# Reworking a two-helix minibinder on a PadR N-terminal domain protein

The surface covered here is a greasy, aromatic groove edged with positive charge, formed almost entirely by helices. It belongs to a PadR N-terminal domain-containing transcription regulator from an unclassified Thermoplasmatales archaeon, and the binder is a 63-residue minibinder. No one has measured binding: the structures and the outcomes below are both output from a structure prediction model.

Target sequence: MRNMEPGERKLNRGIIFFIILIMAKDGPIYGSQVANKIYEKTDGTWKPSPGSIYPALKHLEHRGFIQKYDEDGKVMYSLTKKGSVFTSKITERHSERMHMFRMMGRLWTEMMSPDEMTKFIISSTKNVTSYLNENLEKIKASMETPKEYEVFLMSCEIELEKALKLVRNERKELVEI

Starting binder sequence: SREETIEKGEEILEDLEEEYEDALDGIEDGEDGEGEDDRWQRVADLLALVLFQKSMMKQYKNL

Computed backbone of the complex, before any changes:
């Protein structure tokens, strides 16, 4: 008997749908390319089977989001106009999703004890550092110009300096009578 | 307590997962032109919330 939870299958199916649309936004795609991209993005922890990928492609084609065509004997898929408009709407909701995440974060701070909140803030600070350390090369490579990368780094520096200033001011207050 | 916080976090995750699964079933099983963009958008938002909550649970459990 299979041991995968039903919820995991549906979670994975949704991830596959949206990865296909996002990849197709950058140009035509094919089935094994999707599996390989997910394998890369998950650092080798998950490579979806053809049994998961091809039904997702067929479903998106049926809904009119992608269309297939033959290129030198290989079946390719590209975004339709409908799919392009839809994918852009999804990717442009960054502000709304960040608001949703902030609301959920507030619920978490209400559930935590003061001691846990202290540990959580320290953990979150470490996570930011780890995320930067792990991803700067990928971010640099994704930028079209060195200037874009410099702007990104400057933006990070500005926000980190704000946080550092807050912490240092509080420490200064503690050493004064 | 830690156990109560984990329990509440899991309850929220289960509610989000149920909403997500219902929304996903709705777009996969349904044939619908009107409001289709909104239903897919809801699936995307719920997916993002489920993944965010899983990440928060993981971080909390590692404190």
């Amino acid at each position: 008997m299979r041991n995968m939870e039903p919820g995991e299958r549906k979670l994975n199916r949704g991830i596959i749908f949206f990865i296909i649309l996002i990849m197709a936004k950058d140009g035509p795609i094919y089935g094994s390319q999707v599996a390989n991209k997910i394998y890369e993005k998950t650092d080798g922890t998950w490579k979806p089977s053809p049994g998961s990928i091809y039904p997702a492609l067929k479903h998106l084609e049926h809904r009119g989001f992608i269309q297939k065509y033959d290129e030198d004997g290989k079946v390719m898929y590209s975004l339709t106009k409908k799919g392009s408009v839809f994918t852009s709407k999804i990717t442009e909701r960054h502000s709304e999703r960040m608001h949703m995440f902030r609301m959920m974060g507030r619920l978490w701070t209400e559930m935590m004890s003061p001691d846990e909140m202290t540990k959580f803030i320290i953990s979150s600070t470490k996570n930011v550092t780890s995320y930067l350390n792990e991803n700067l090369e990928k971010i640099k490579a994704s930028m079209e110009t060195p200037k874009e990368y410099e702007v990104f780094l400057m933006s990070c520096e500005i926000e980190l300096e704000k946080a550092l200033k807050l912490v240092r001011n509080e420490r200064k207050e503690l050493v004064e009578i | 307590s830690r156990e109560e916080t984990i329990e509440k976090g899991e309850e929220i995750l289960e509610d989000l997962e149920e909403e997500y699964e219902d929304a996903l079933d709705g777009i996969e099983d349904g044939e619908d032109g009107e409001g289709e963009d909104d239903r897919w958008q809801r699936v995307a938002d719920l997916l993002a919330l489920v993944l965010f909550q899983k990440s928060m649970m993981k971080q909390y459990k590692n404190l």

On the target, F17, F18, F86, F101 and W108 supply much of the greasy surface, while K10, R13, R63, K82, K89, R93 and R97 supply the positive charge. Toward one end the surface turns more mixed, with E116, K119, F120 and S123. The binder lays two helices across it. Helix 2 runs along the aromatic residues, and helix 1 reaches K10 and R13 at one end and W108 and M111 at the other. Each variant below is compared with the working design, meaning the best one so far.

## 1. A44→F

This variant replaced a small alanine in the middle of the binder's helix 2 with phenylalanine. The substitution is predicted to strengthen binding, and it was carried forward. A44 had touched only the target's F18. F44 packs against F17, F18, L21, F86 and I90, taking over some of the F18 contact from its neighbors W40, V43 and L47. The likely reason is size: a large aromatic ring fills greasy space that a methyl group leaves open.

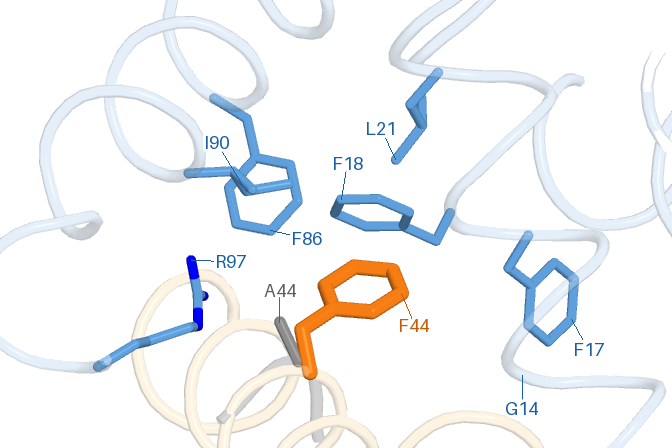
Close-up of A44→F, with the old side chain gray, the new one orange and target residues including F17, F18, L21, F86 and I90 blue. The close-ups each come from a single predicted structure, whose polar contacts are dashed; the description keeps to bonds found in a majority of the models.

## 2. D37→I

Near the start of helix 2, an acidic residue gave way to a greasy one. The change is predicted to leave the complex about as stable as before, so the working design stayed as it was. D37 had formed a salt bridge with the target's K89 and rested on F86; I37 kept only the F86 contact. Perhaps the greasy side chain made up for the lost charge pairing.

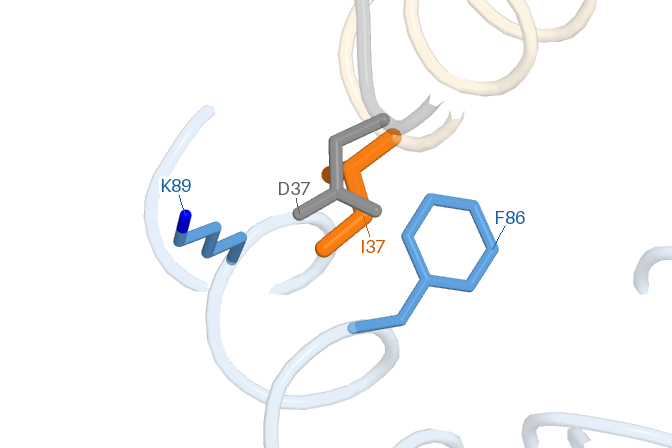
Close-up of D37→I beside the target's F86 and K89.

## 3. I12→V, A48→V, L51→F and L63→H

Four substitutions came together here, one in helix 1, two in helix 2 and one at the C-terminal end. The variant is predicted to destabilize the complex severely and was dropped. V12 lost the packing I12 had on the target's M111. V48 kept F101 and added R97, and F51 held the same contacts as L51, with L11 and I15. H63 exchanged K119 and F120 for S123. The losses at 12 and 63 may have contributed, but the set cannot be divided.

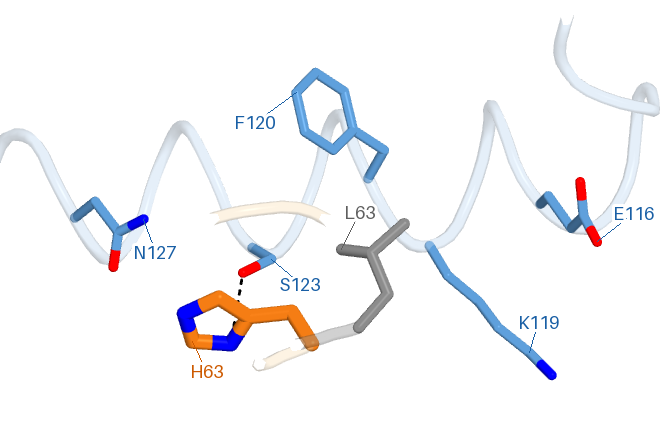
Close-up of L63→H near the target's K119, F120 and S123.

## 4. L24→F, A48→M, Y60→F and L63→M

This variant changed one residue in helix 1, two in helix 2 and the C-terminal residue. It is superior by the score, a plain gain, and all four substitutions joined the working design. F24 added the target's R13 to the K10 and F17 contacts of L24. M48 reached F18 and R97 as well as F101. F60 gave up the tyrosine's hydrogen bond to E116 but still packed on W108, M112 and E116, while M63 added E116 to K119 and F120. Broader greasy contact is a plausible reason, though no single change can claim the credit.

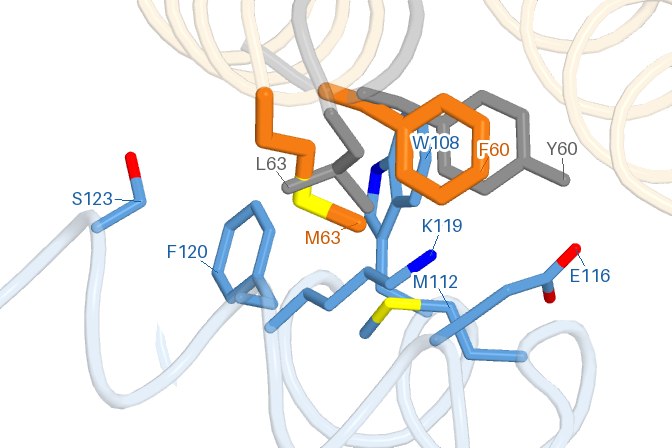
Close-up of Y60→F and L63→M, with the target's W108, M112, E116, K119 and F120 among the residues drawn.

## 5. K8→I, Q41→A, L47→F and M63→H

Here one helix 1 residue, two helix 2 residues and the new C-terminal methionine were replaced. The variant is predicted to weaken binding greatly, and the working design was kept. I8 still met the target's M111, and F47 added F18 to the leucine's contacts. A41, however, held only loosely to F86, K89 and R93 and lost I90, and H63 kept K119 alone. The shorter reach at 41 and the reduced packing at 63 may both matter, but neither was tested separately.

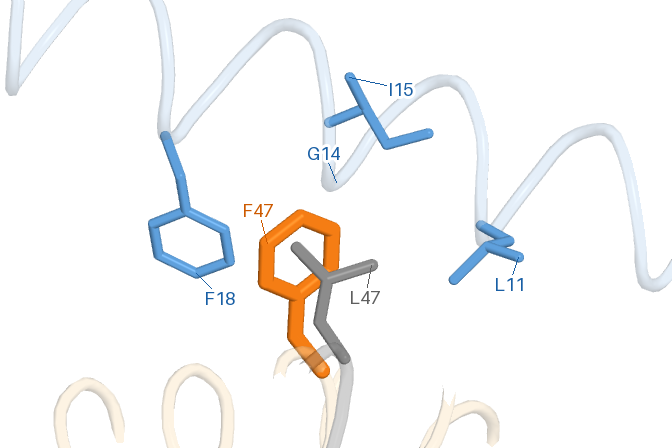
Close-up of L47→F against the target's L11, G14, I15 and F18.

## 6. G26→I

A glycine near the end of helix 1 became isoleucine. By the score the variant is level with the working design, which did not change. Neither G26 nor I26 makes a steady contact with the target. Next door, I27 lost its packing on F17, apparently at little cost. A greasy side chain that does not reach the target has little to offer the interface.

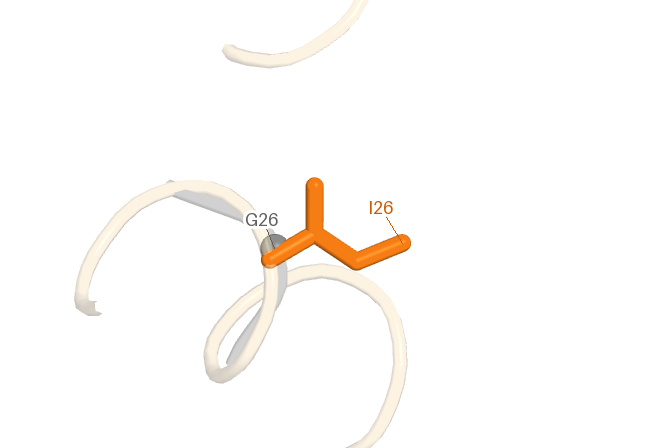
Close-up of G26→I, where no target residue lies close enough to be drawn.

## 7. R2→E, E21→L, F44→Q and D45→Y

This set changed two helix 1 residues and two adjacent ones in helix 2. It is far inferior by the score and was not kept. E2 retained its backbone hydrogen bond to the target's E116, and L21 kept K10 but lost G7. Q44 held on to I90 alone out of five greasy contacts. Y45 still packed on M100 but lost the aspartate's salt bridges with R93 and R97. Polarity at 44 and missing charge at 45 are both reasonable suspects, and this set does not separate them.

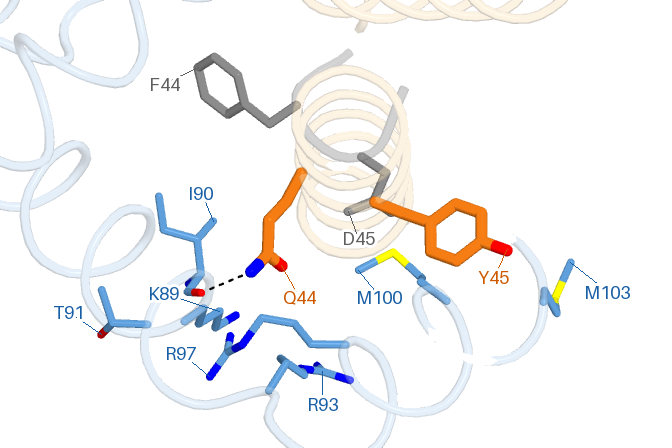
Close-up of F44→Q and D45→Y, with the target's I90, R93, R97 and M100 among the residues drawn.

## 8. M48→L

One greasy side chain in the middle of helix 2 replaced another. The predicted stability of the complex barely moved, so M48 stayed. L48 packed on the same three target residues, F18, R97 and F101. Two greasy side chains of similar size appear interchangeable here.

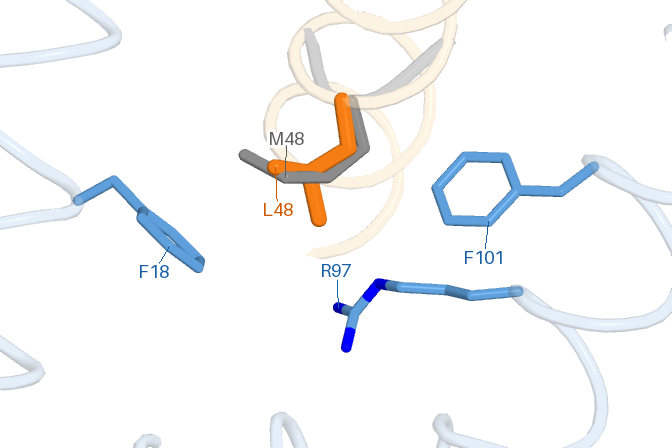
Close-up of M48→L beside the target's F18, R97 and F101.

## 9. F44→M

This variant changed only position 44, from phenylalanine to methionine. It is predicted to weaken binding, and F44 was retained. M44 still packed on the target's F18, F86 and I90 but lost F17 and L21. Nearby, D37 lost its contacts with F86 and K89. Methionine is greasy but has no ring, which may be why it covers less of this aromatic patch.

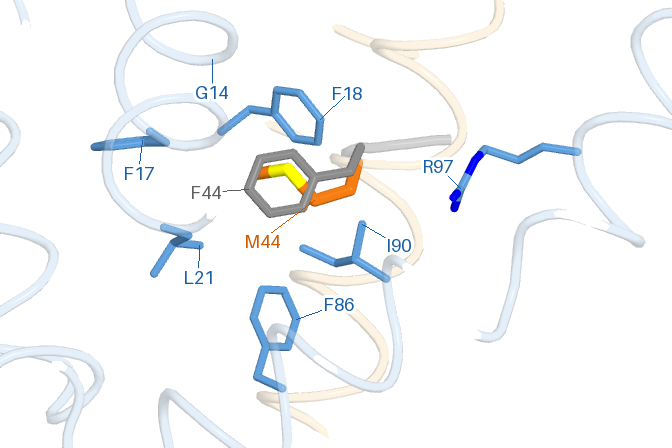
Close-up of F44→M, with the target's F17, F18, L21, F86 and I90 among the residues drawn.

## 10. L16→F, Q41→L, Q53→R and Q59→E

One substitution fell in helix 1 and three in helix 2. Together they are predicted to destabilize the complex by a wide margin, so none was adopted. F16 packed on the target's M104, which L16 had only grazed, and L41 kept every contact of Q41. R53 lost a hydrogen bond to W108, while E59 gave up F120 and S124 for a hydrogen bond to N127. The losses at 53 and 59 could be part of the cause, but the contacts do not clearly account for so large a drop.

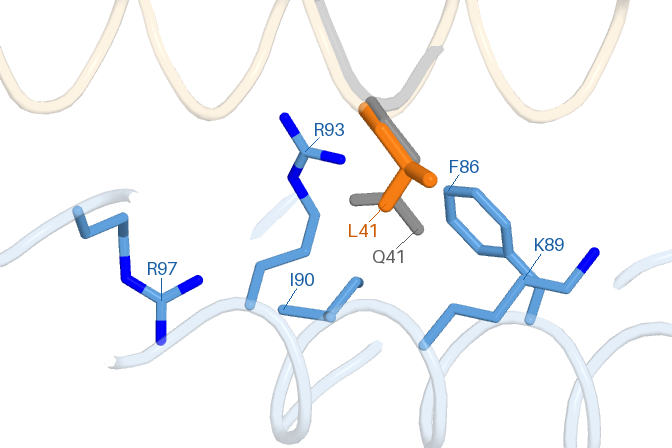
Close-up of Q41→L near the target's F86, K89, I90 and R93.

## 11. Q59→I

Toward the end of helix 2, a polar glutamine became a greasy isoleucine. The score hardly distinguishes this variant from the working design, which was left alone. I59 kept its packing on the target's F120 and lost the hydrogen bond to S124. The greasy contact may be enough to offset that loss.

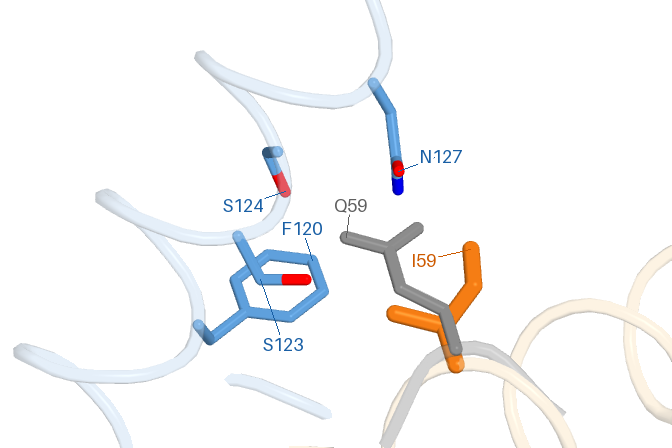
Close-up of Q59→I, with the target's F120, S123, S124 and N127 drawn.

## 12. Y20→H, E31→Q, E36→D and L49→I

These four substitutions spanned helix 1, the loop and helix 2. The variant is predicted to bind far more weakly, and it was set aside. H20 kept the target's L11 but lost K10, including the tyrosine's hydrogen bond to that residue's backbone. D36 kept its salt bridge with R63 but not the one with K82, perhaps because aspartate is shorter. Q31 made no steady contact, and I49 lost F101. The blame cannot be assigned from this set alone.

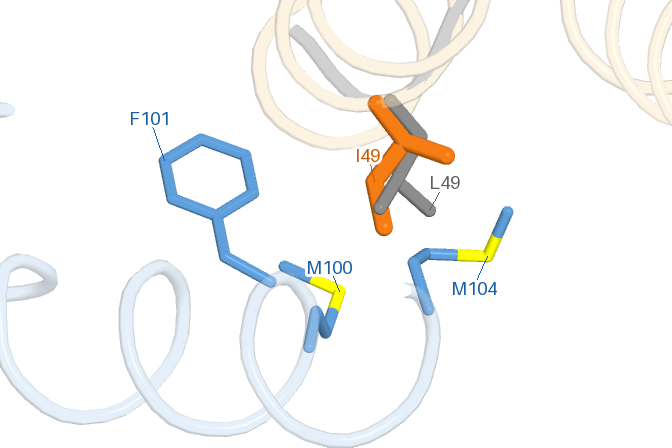
Close-up of L49→I, from the four-substitution variant, beside the target's M100, F101 and M104.

## 13. E28→H

At the end of helix 1, an acidic residue was exchanged for histidine. No meaningful change in stability is predicted, and E28 remained. The salt bridge with the target's R13 disappeared, while H28 packed on H59 and made a backbone hydrogen bond to R63. The new contacts may roughly balance the lost charge pair.

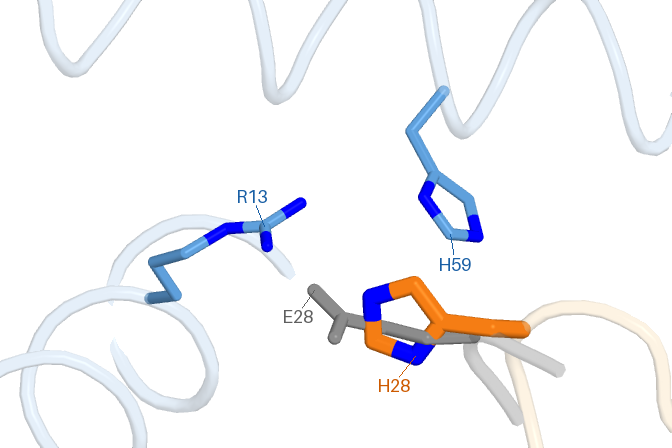
Close-up of E28→H near the target's R13 and H59.

## 14. L49→I

This variant tested the position 49 change by itself. It scored about the same as the working design, and L49 was kept. I49 still packed on the target's M100 and M104 but no longer on F101. The two side chains are equally greasy and similar in size, which may explain the tolerance. On its own, then, this change does not account for the large loss in variant 12.

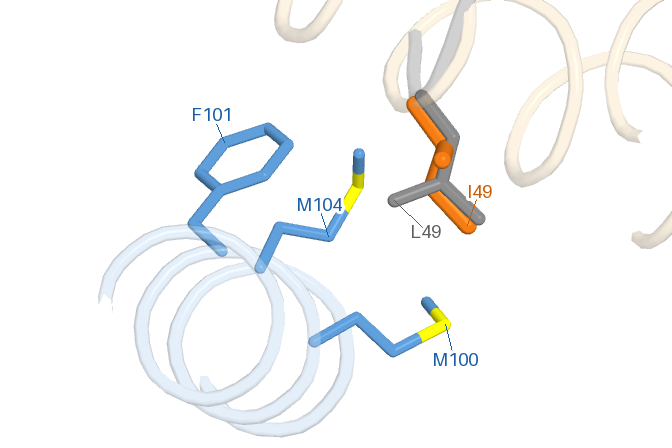
Close-up of L49→I, tested alone, beside the target's M100, F101 and M104.

## 15. F44→T

Position 44 changed once more, this time to a small, partly polar threonine. The variant is inferior by the score, and the phenylalanine stayed. T44 touched only the target's F18 and I90, losing F17, L21 and F86. A short side chain probably cannot fill the space the ring occupies.

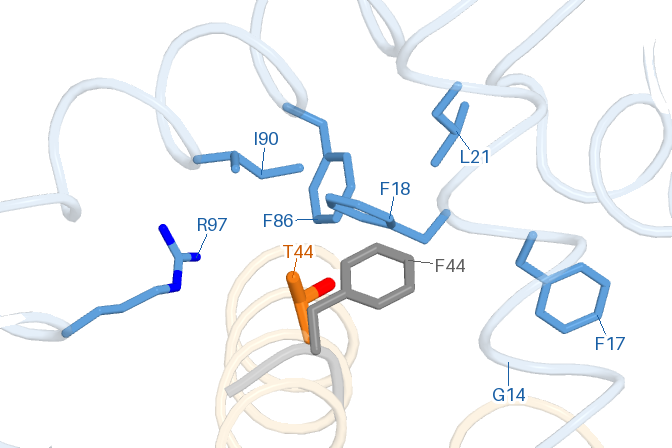
Close-up of F44→T, with the target's F17, F18, L21, F86 and I90 among the residues drawn.

## 16. T5→D, G9→R, D25→Q and F52→I

Three substitutions in helix 1 were combined with one in helix 2. The complex is predicted to be much less stable, so the working design stood. D5 lost the threonine's contacts with W108, M111 and E116 and placed a negative charge near the target's negative E116. R9 gained W108 and a hydrogen bond to the backbone of M111. Q25 replaced a salt bridge to K10 with a hydrogen bond, and I52 lost M104. Repulsion at E116 is a likely contributor, but not an isolated one.

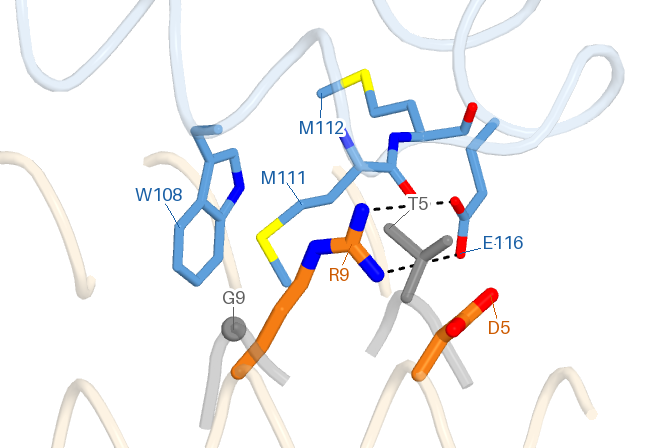
Close-up of T5→D and G9→R near the target's W108, M111, M112 and E116.

## The best design and what this target wants

The best design overall is the one from variant 4: the starting sequence with A44→F, L24→F, A48→M, Y60→F and L63→M.

Final binder sequence: SREETIEKGEEILEDLEEEYEDAFDGIEDGEDGEGEDDRWQRVFDLLMLVLFQKSMMKQFKNM

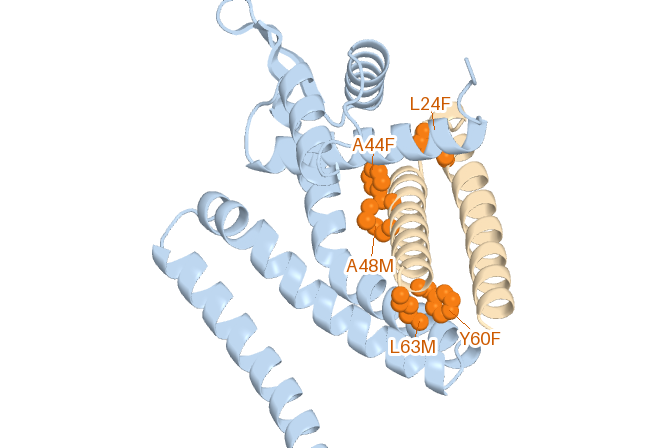
The whole final complex, target pale blue and binder pale orange, with the side chains that differ from the start shown as orange spheres.

The clearest lesson is at position 44, which faces the target's F17, F18, L21, F86 and I90. The predictions favor a large aromatic side chain there: alanine, methionine and threonine each scored worse in direct comparison, and glutamine appeared in a variant that fell badly.

Around it, the predictions favor a greasy stripe along helix 2. Position 48 accepts methionine or leucine against F18, R97 and F101, and position 49 accepts leucine or isoleucine against M100 and M104. At the far end, phenylalanine at 60 and methionine at 63 belong to a set that improved, whereas histidine at 63 appeared in two poor sets. That makes greasy residues the safer choice there, without proving either one.

Charge calls for more care. Acidic residues suit the target's basic rim, yet losing the salt bridge from D37 or E28 cost little when the replacement made or kept other contacts. D45, which pairs with R93 and R97, was replaced only within a poor set, so keeping it is prudent rather than proven. The same holds for avoiding negative charge at position 5, close to E116. Greasy additions that miss the target, as at position 26, are not expected to help.